Substitutions in a minibinder for a C-type lectin domain

Our target was a C-type lectin domain-containing protein from Clupeocephala.

Target sequence: ERPVTDQLHQPDCRERPVTDGWIYFSSSLYYVSTEKKSWTESRNDCRKRGSDLVIINSREEQNFINVWRKDQWIWIGLSDGETEGVWKWVDGSELITGFWGARQPDDYGDEDCVLCGYESDPLKNWADYPCDQQLVWICEKRI

Starting binder: MTVKEAYEKLKSLLENIEGNEIYEADYYEDEDGYIVLGFNFIFTYKGKSIEIEFLYLAYEDNLPSEEELEYVAEQLEETLKYQLQ

Backbone model:
Amino acid sequence: ERPVTDQLHQPDCRERPVTDGWIYFSSSLYYVSTEKKSWTESRNDCRKRGSDLVIINSREEQNFINVWRKDQWIWIGLSDGETEGVWKWVDGSELITGFWGARQPDDYGDEDCVLCGYESDPLKNWADYPCDQQLVWICEKRI
Amino acid sequence: MTVKEAYEKLKSLLENIEGNEIYEADYYEDEDGYIVLGFNFIFTYKGKSIEIEFLYLAYEDNLPSEEELEYVAEQLEETLKYQLQ
């Protein structure tokens, strides 16, 4: 059976107020998905909306994302699929400082994509994870 | 729900946030066809204040329900409190 932290993986959808609009906050527009998709499919959905997967570059943005993801694990726009061990955001910039969870990233070769919400600490909850897993995602469009 | 009804509901919800002071609010359609519900406010919490521009964008044929707007206001308040901790 899963350990006590089992409650940190994505909860069931027993209570999920749905918003299908965009939220403008701090110079960006954000969209929180109501569906779950792989990292690549999530990115494609964001691109159809004129955006891309969220880039988290501040504590303030990390806190915003944690509130609006509620209790869900969500894809963010970070991966190391181009060069293993080199984390790059969807805009091509390299990660400088991440909000990684304990023992994350854990260096498994097939976990090339990053989710937010893996652990309960809102400033230490990123994890690398298999890109084909289906999660909620957040899109961002800078104004 | 009409655009005006959605706007008035969200405005009311934001006005009810303790410590929140809306000083400019409007709704309009932008050049991409989005209905924009827009608010500029000052939020005060635990002796600290922040000035925020908040917009909610949706197409007219997919306007939020009252429940969705209640969710939005709740999440916004929580975000603002985190901002000022």
């Amino acid at each position: 059976e899963r350990p006590v932290t089992d409650q940190l993986h994505q909860p069931d959808c027993r209570e999920r107020p749905v918003t299908d609009g965009w939220i403008y906050f701090s110079s960006s527009l954000y969209y929180v998905s109501t569906e779950k998709k792989s990292w690549t499919e999530s990115r494609n959905d964001c691109r159809k909306r004129g955006s891309d997967l969220v880039i988290i570059n501040s504590r303030e943005e990390q806190n915003f994302i944690n509130v609006w993801r509620k209790d869900q694990w969500i894809w963010i726009g970070l991966s190391d699929g181009e060069t293993e061990g080199v984390w790059k955001w969807v805009d091509g910039s390299e990660l400088i400082t991440g909000f990684w969870g304990a023992r994350q990233p854990d260096d498994y070769g097939d976990e090339d994509c990053v989710l937010c919400g893996y652990e309960s600490d809102p400033l230490k909850n990123w994890a690398d994870y298999p890109c084909d897993q289906q999660l909620v995602w957040i899109c961002e469009k800078r104004i | 729900m009409t655009v005006k009804e959605a706007y008035e509901k969200l405005k009311s919800l934001l006005e009810n946030i303790e410590g929140n002071e809306i000083y400019e609010a409007d709704y309009y359609e932008d050049e991409d066809g989005y209905i924009v519900l827009g608010f500029n406010f000052i939020f005060t919490y635990k002796g600290k204040s922040i000035e925020i521009e908040f917009l909610y964008l949706a197409y007219e044929d997919n306007l939020p329900s009252e429940e969705e707007l209640e969710y939005v206001a709740e999440q916004l308040e929580e975000t603002l409190k985190y901002q000022l901790q």

Nobody measured binding here, and every structure and effect we will discuss was predicted by computer.

The first mutant was L57W, in the binder's third strand. L57 hydrogen-bonded backbone to backbone with target W22 and rested against target L29. Predicted affinity fell sharply relative to the incumbent, our best design so far, at this point the starting one. The mutant had no reliable placement on the target. Tryptophan was probably too bulky for a spot where the two backbones had to lie close.

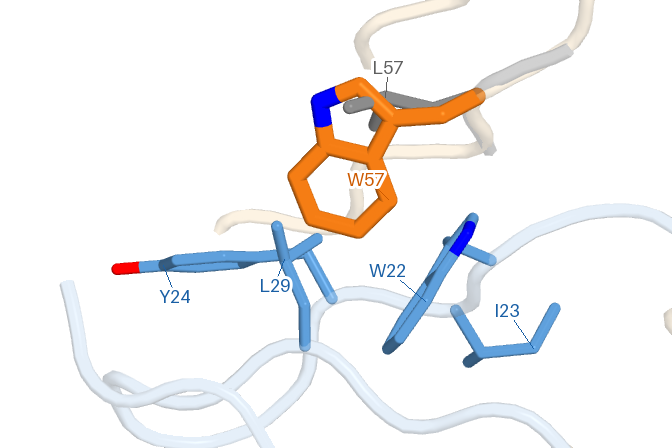
L57W on the earlier pose near target W22, I23, Y24 and L29, with the old side chain gray, the new one orange and target residues blue. Dashes in these pictures mark polar contacts in a single prediction; the text goes by what most predictions agree on, which may be fewer bonds.

In the binder's second helix came V72T. The valine lay against target I23 and W68. This mutant was predicted to perform far worse than the incumbent. Threonine kept W68 but lost I23, and binder E68 came away from target T19. The two side chains are similar in shape, so the likely cost was putting a hydroxyl on a greasy patch.

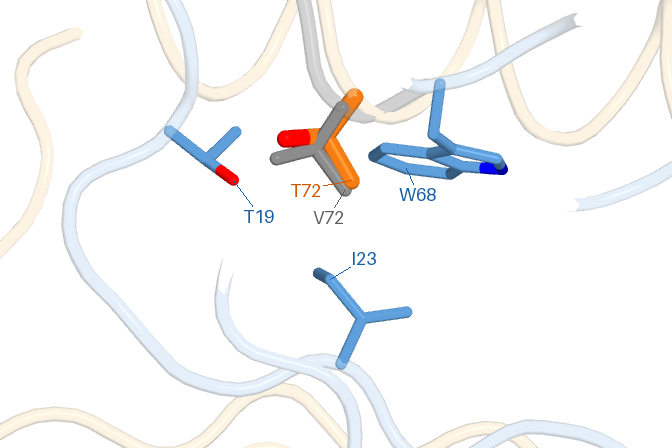
V72T with target T19, I23 and W68.

Y71I and L76K came together in that helix. Y71 only grazed target P17, T19, W68 and K70, while L76 sat on target F25. By prediction, this mutant might well bind much less tightly than the incumbent. It found no convincing pose. Burying lysine's charge against F25 was a plausible cause, although we could not separate the two substitutions.

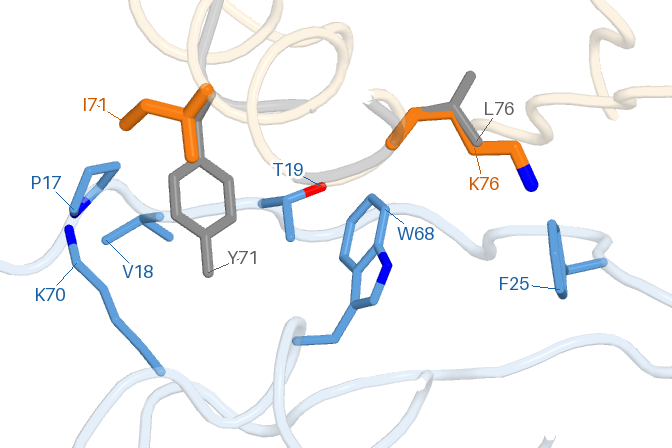
Y71I and L76K on the earlier pose, with target P17, V18, T19, F25, W68 and K70.

Near the helix's end, Q83F replaced a glutamine that leaned on target E60. The computed verdict was that binding worsened greatly. No dependable complex emerged, perhaps because a rigid ring fitted poorly where a flexible polar chain had met an acid.

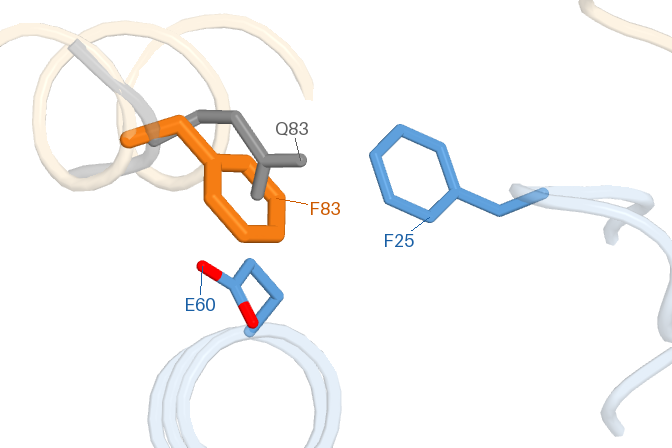
Q83F on the earlier pose, with target F25 and E60.

Q75S shortened a mid-helix residue that touched target V67 and W68 and hydrogen-bonded to the V67 backbone. Judged against the incumbent, the modelled hold was firmer. Serine stayed on W68 and hydrogen-bonded to target K70, which also gained a contact with binder Y71 and a salt bridge with binder E78. The smaller side chain seemed to make room for that lysine. This mutant became the incumbent.

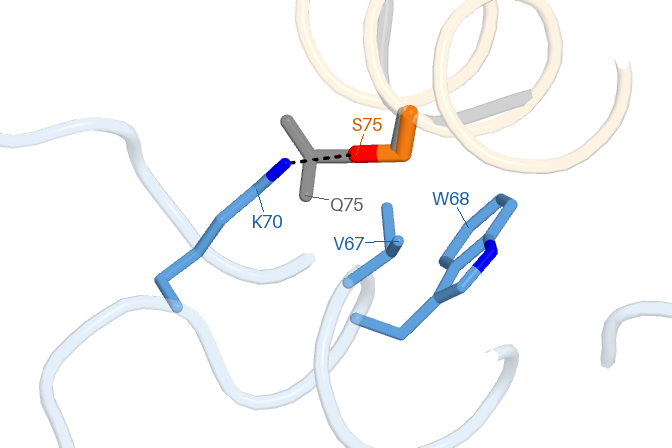
Q75S with target V67, W68 and K70.

On that background came E68L, earlier in the helix, where the glutamate rested on T19 in a target loop. The predicted association was strongly disfavored relative to the incumbent. Leucine made no lasting contact, and binder Y56, Y71 and V72 all lost interactions with T19, including the Y56 hydrogen bond. Glutamate may have helped keep this polar loop in place.

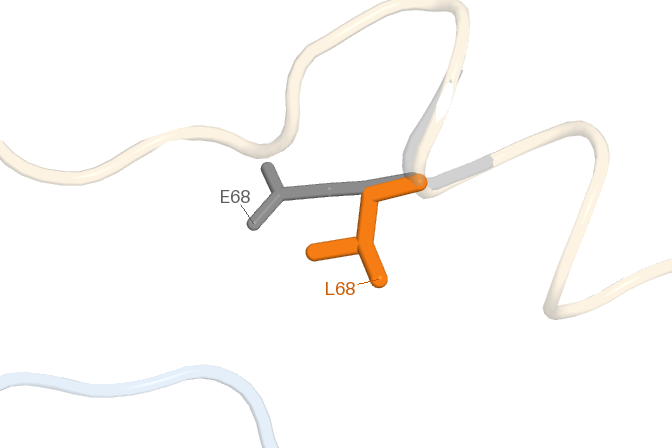
E68L, with the old binder laid onto the new pose and no target residue near enough to draw.

The next mutant combined E68I with E78Q. Binder E68 touched target T19, while binder E78 lay on target V67 and formed the salt bridge with K70. Predicted affinity fell relative to the incumbent. I68 met target D20 instead, and Q78 kept V67 without the bridge. Binder Y56 lost T19, and binder N62 lost its hydrogen bond to D20. A hydrophobic residue at 68 again seemed to unsettle the loop, though the missing charge pair could also have mattered.

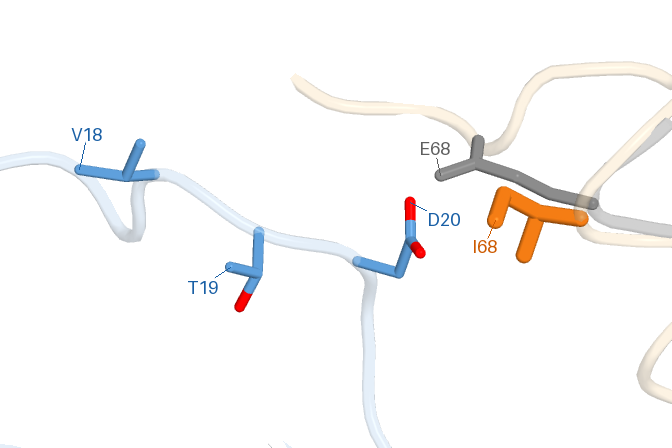
E68I with target V18, T19 and D20.

S75I replaced the binder serine that touched target W68 and hydrogen-bonded to K70. The mutant was expected to perform on par with the incumbent. Yet it docked differently, with isoleucine against I143 at the target's C-terminus, so the tie did not show that isoleucine suited the original site. Serine stayed.

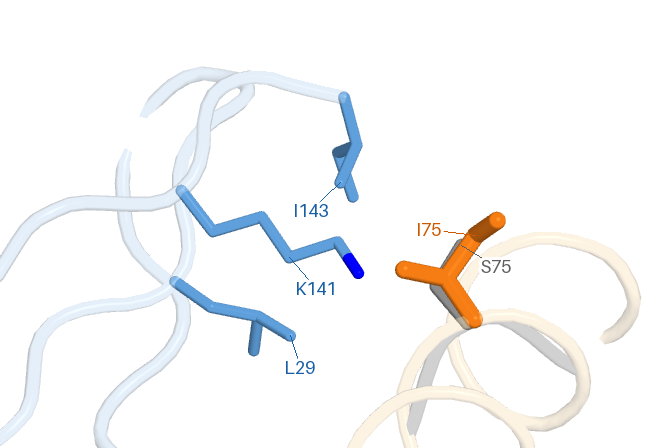
S75I, with the old binder laid onto the new pose, and target L29, K141 and I143.

Back in the third strand came Y56E. The tyrosine hydrogen-bonded to target T19 and covered T19, G21 and I23. The prediction was that this mutant might well bind far more weakly than the incumbent. It had no trustworthy pose. Glutamate lacked the ring's broad surface and would have brought negative charge near target D20, either of which could explain the loss.

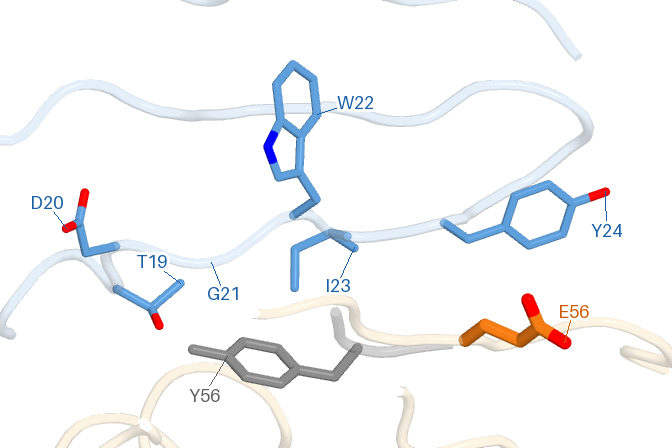
Y56E on the earlier pose, with target T19 through Y24.

F54W and Q83Y were tried together. In the binder's strand, F54 lay on target I23, and in its helix, Q83 by now touched target F25. The computed verdict was much poorer binding. The binder could not be placed with confidence. Both side chains had grown, suggesting crowding, and the result echoed Q83F, but neither substitution could be blamed alone.

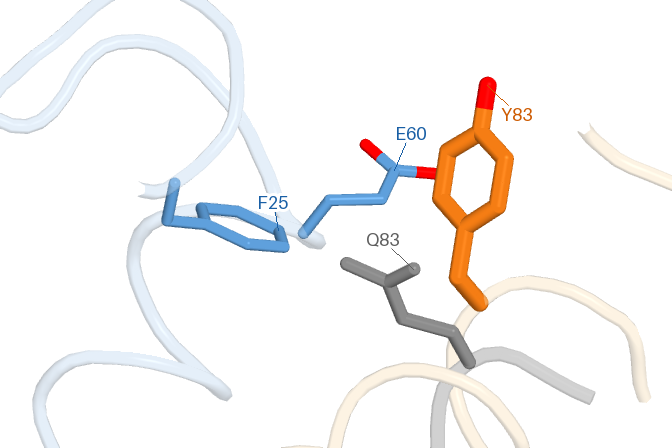
Q83Y with target F25 and E60.

L55A trimmed a strand residue that contacted target Y24 through both its side chain and backbone hydrogen bonding. The modelled hold was firmer than the incumbent's. Alanine kept only the backbone link, while binder E53 lost its packing on Y24, and binder Y56 and E68 lost theirs on T19. Those losses did not explain the gain, though a small residue may have let the strands pair more comfortably. We carried L55A forward.

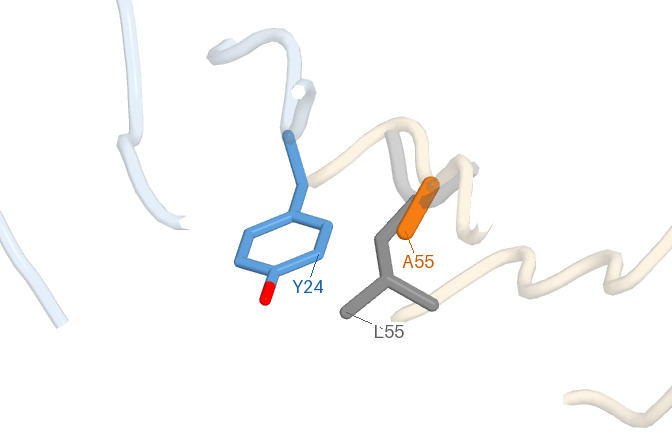
L55A with target Y24.

Then came A58F with Y82L. A58, in the binder's third strand, had no regular partner on the target, and Y82, in the helix, touched target N63 and V67. The predicted association was favored over the incumbent's. F58 likewise made no stable contact, and L82 kept only N63. Binder Y56, however, gained packing on target T19 and W22 and a hydrogen bond to the D20 backbone, while binder V72 lost target I23. The benefit may have been indirect, and we could credit neither substitution alone. Both entered the incumbent.

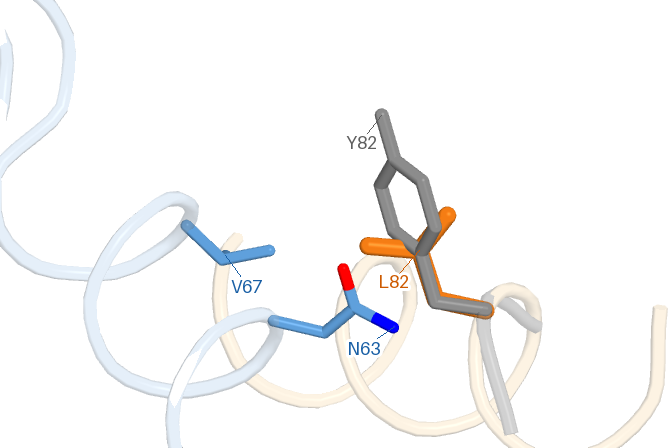
Y82L with target N63 and V67.

L76A shortened the helix leucine that sat on target F25. Predicted affinity stayed level with the incumbent's. Alanine merely brushed target W68, and binder L80 lost F25, but binder F54 gained W68 and binder A55 gained Y24. This repacking apparently compensated, so leucine's bulk was not essential. The incumbent stood.

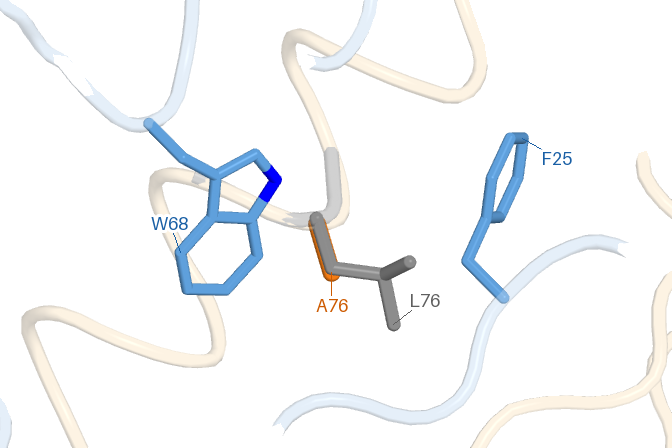
L76A with target F25 and W68.

F54M and L57G both altered the binder's third strand, where F54 rested on target I23, and L57 touched target L29 and paired with the W22 backbone. The mutant was predicted to perform far worse than the incumbent. The pose shifted, and methionine only skimmed target Y24. Glycine bonded to the backbones of G21 and W22 but lost L29. Binder Y71 gained target W68, while binder Y34 lost W22 and binder Y56 lost T19. Backbone bonding apparently could not make up for the lost packing, whichever substitution mattered more.

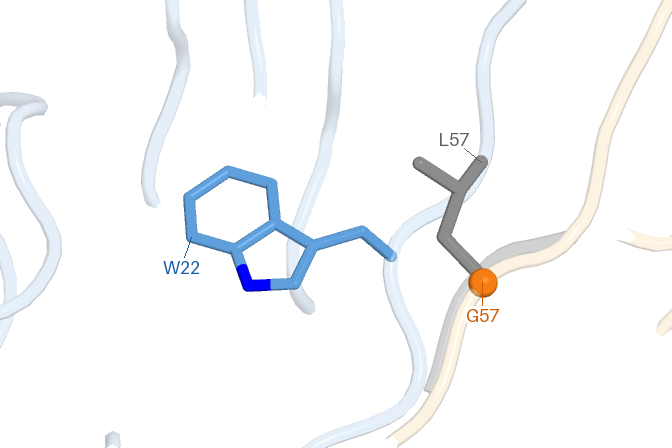
L57G with target W22, the old binder laid onto the new pose.

A55I and V72W enlarged a strand residue and a helix residue. Binder A55 paired with the target's Y24 backbone, and binder V72 touched target W68. As modelled, this mutant might well bind much less tightly than the incumbent. I55 added packing on Y24 and W72 kept W68, but the binder shifted. Although binder N62 gained packing on target D20, binder Y34 lost its hydrogen bond to W22, and binder Y56 lost those to the D20 and G21 backbones. Extra bulk at either position may have pushed the binder out of its seat.

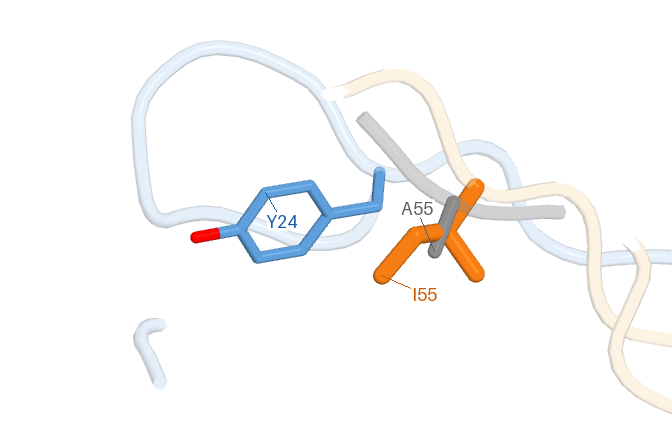
A55I with target Y24.

E53D came with L82K. Binder E53, in the strand, touched target Y24, and binder L82, in the helix, touched target N63. The computed verdict was that binding held steady. Aspartate kept Y24, and lysine lay against target V67 instead of N63. Both positions appeared tolerant, at least in this combination, and neither substitution was retained.

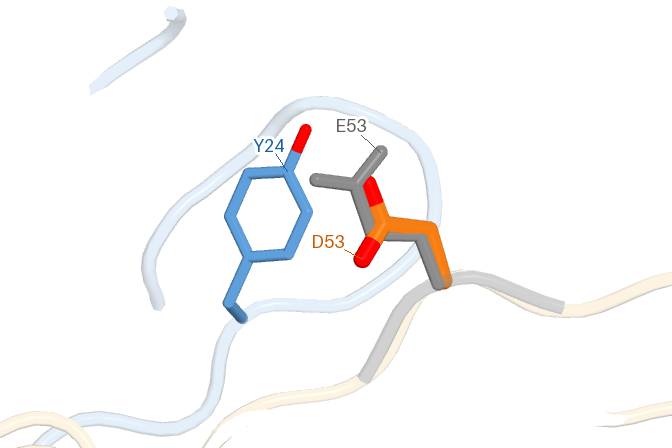
E53D with target Y24.

The best design overall therefore carried L55A, A58F, Q75S and Y82L. It was predicted to bind far better than the starting design, with a confidently modelled interface.

Final binder: MTVKEAYEKLKSLLENIEGNEIYEADYYEDEDGYIVLGFNFIFTYKGKSIEIEFAYLFYEDNLPSEEELEYVAESLEETLKLQLQ

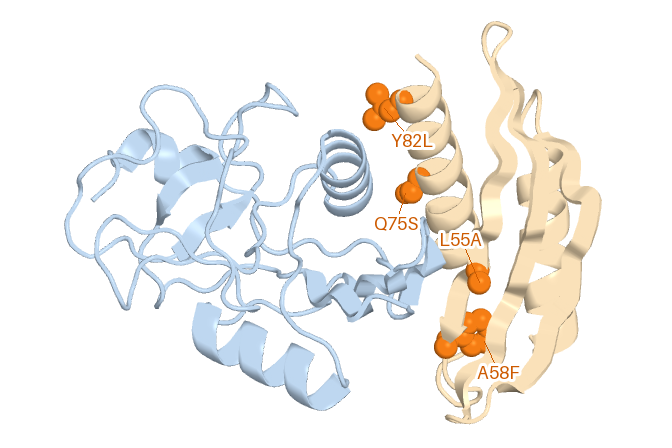
The final complex, with the target pale blue, the binder pale orange and side chains that differ from the start as orange spheres.

So what did this target want? The predictions favored a binder strand paired with target W22 and Y24 through the backbones of positions 57 and 55. They preferred alanine to leucine at 55, leucine at 57 against target L29, and tyrosine at 56 to cover target T19 through I23. Phenylalanine at 54 on target I23 looked worth keeping, although it was never changed alone.

Along the binder's helix, they favored glutamate at 68 beside the target's polar T19 and D20, and valine at 72 on target W68. Serine at 75 and glutamate at 78 together engaged target K70. Binder I52, L76, T79, L80 and Q83 surrounded target F25, with alanine tolerated at 76. Phenylalanine at 58 and leucine at 82 were favored as a pair.

The predictions argued against tryptophan at 57, glutamate at 56, hydrophobic residues at 68, threonine at 72 and aromatic rings at 83. Lysine at 76 and tryptophan at 54 or 72 were also suspect, though seen only in double mutants. Throughout, a close fit seemed to count for more than added bulk.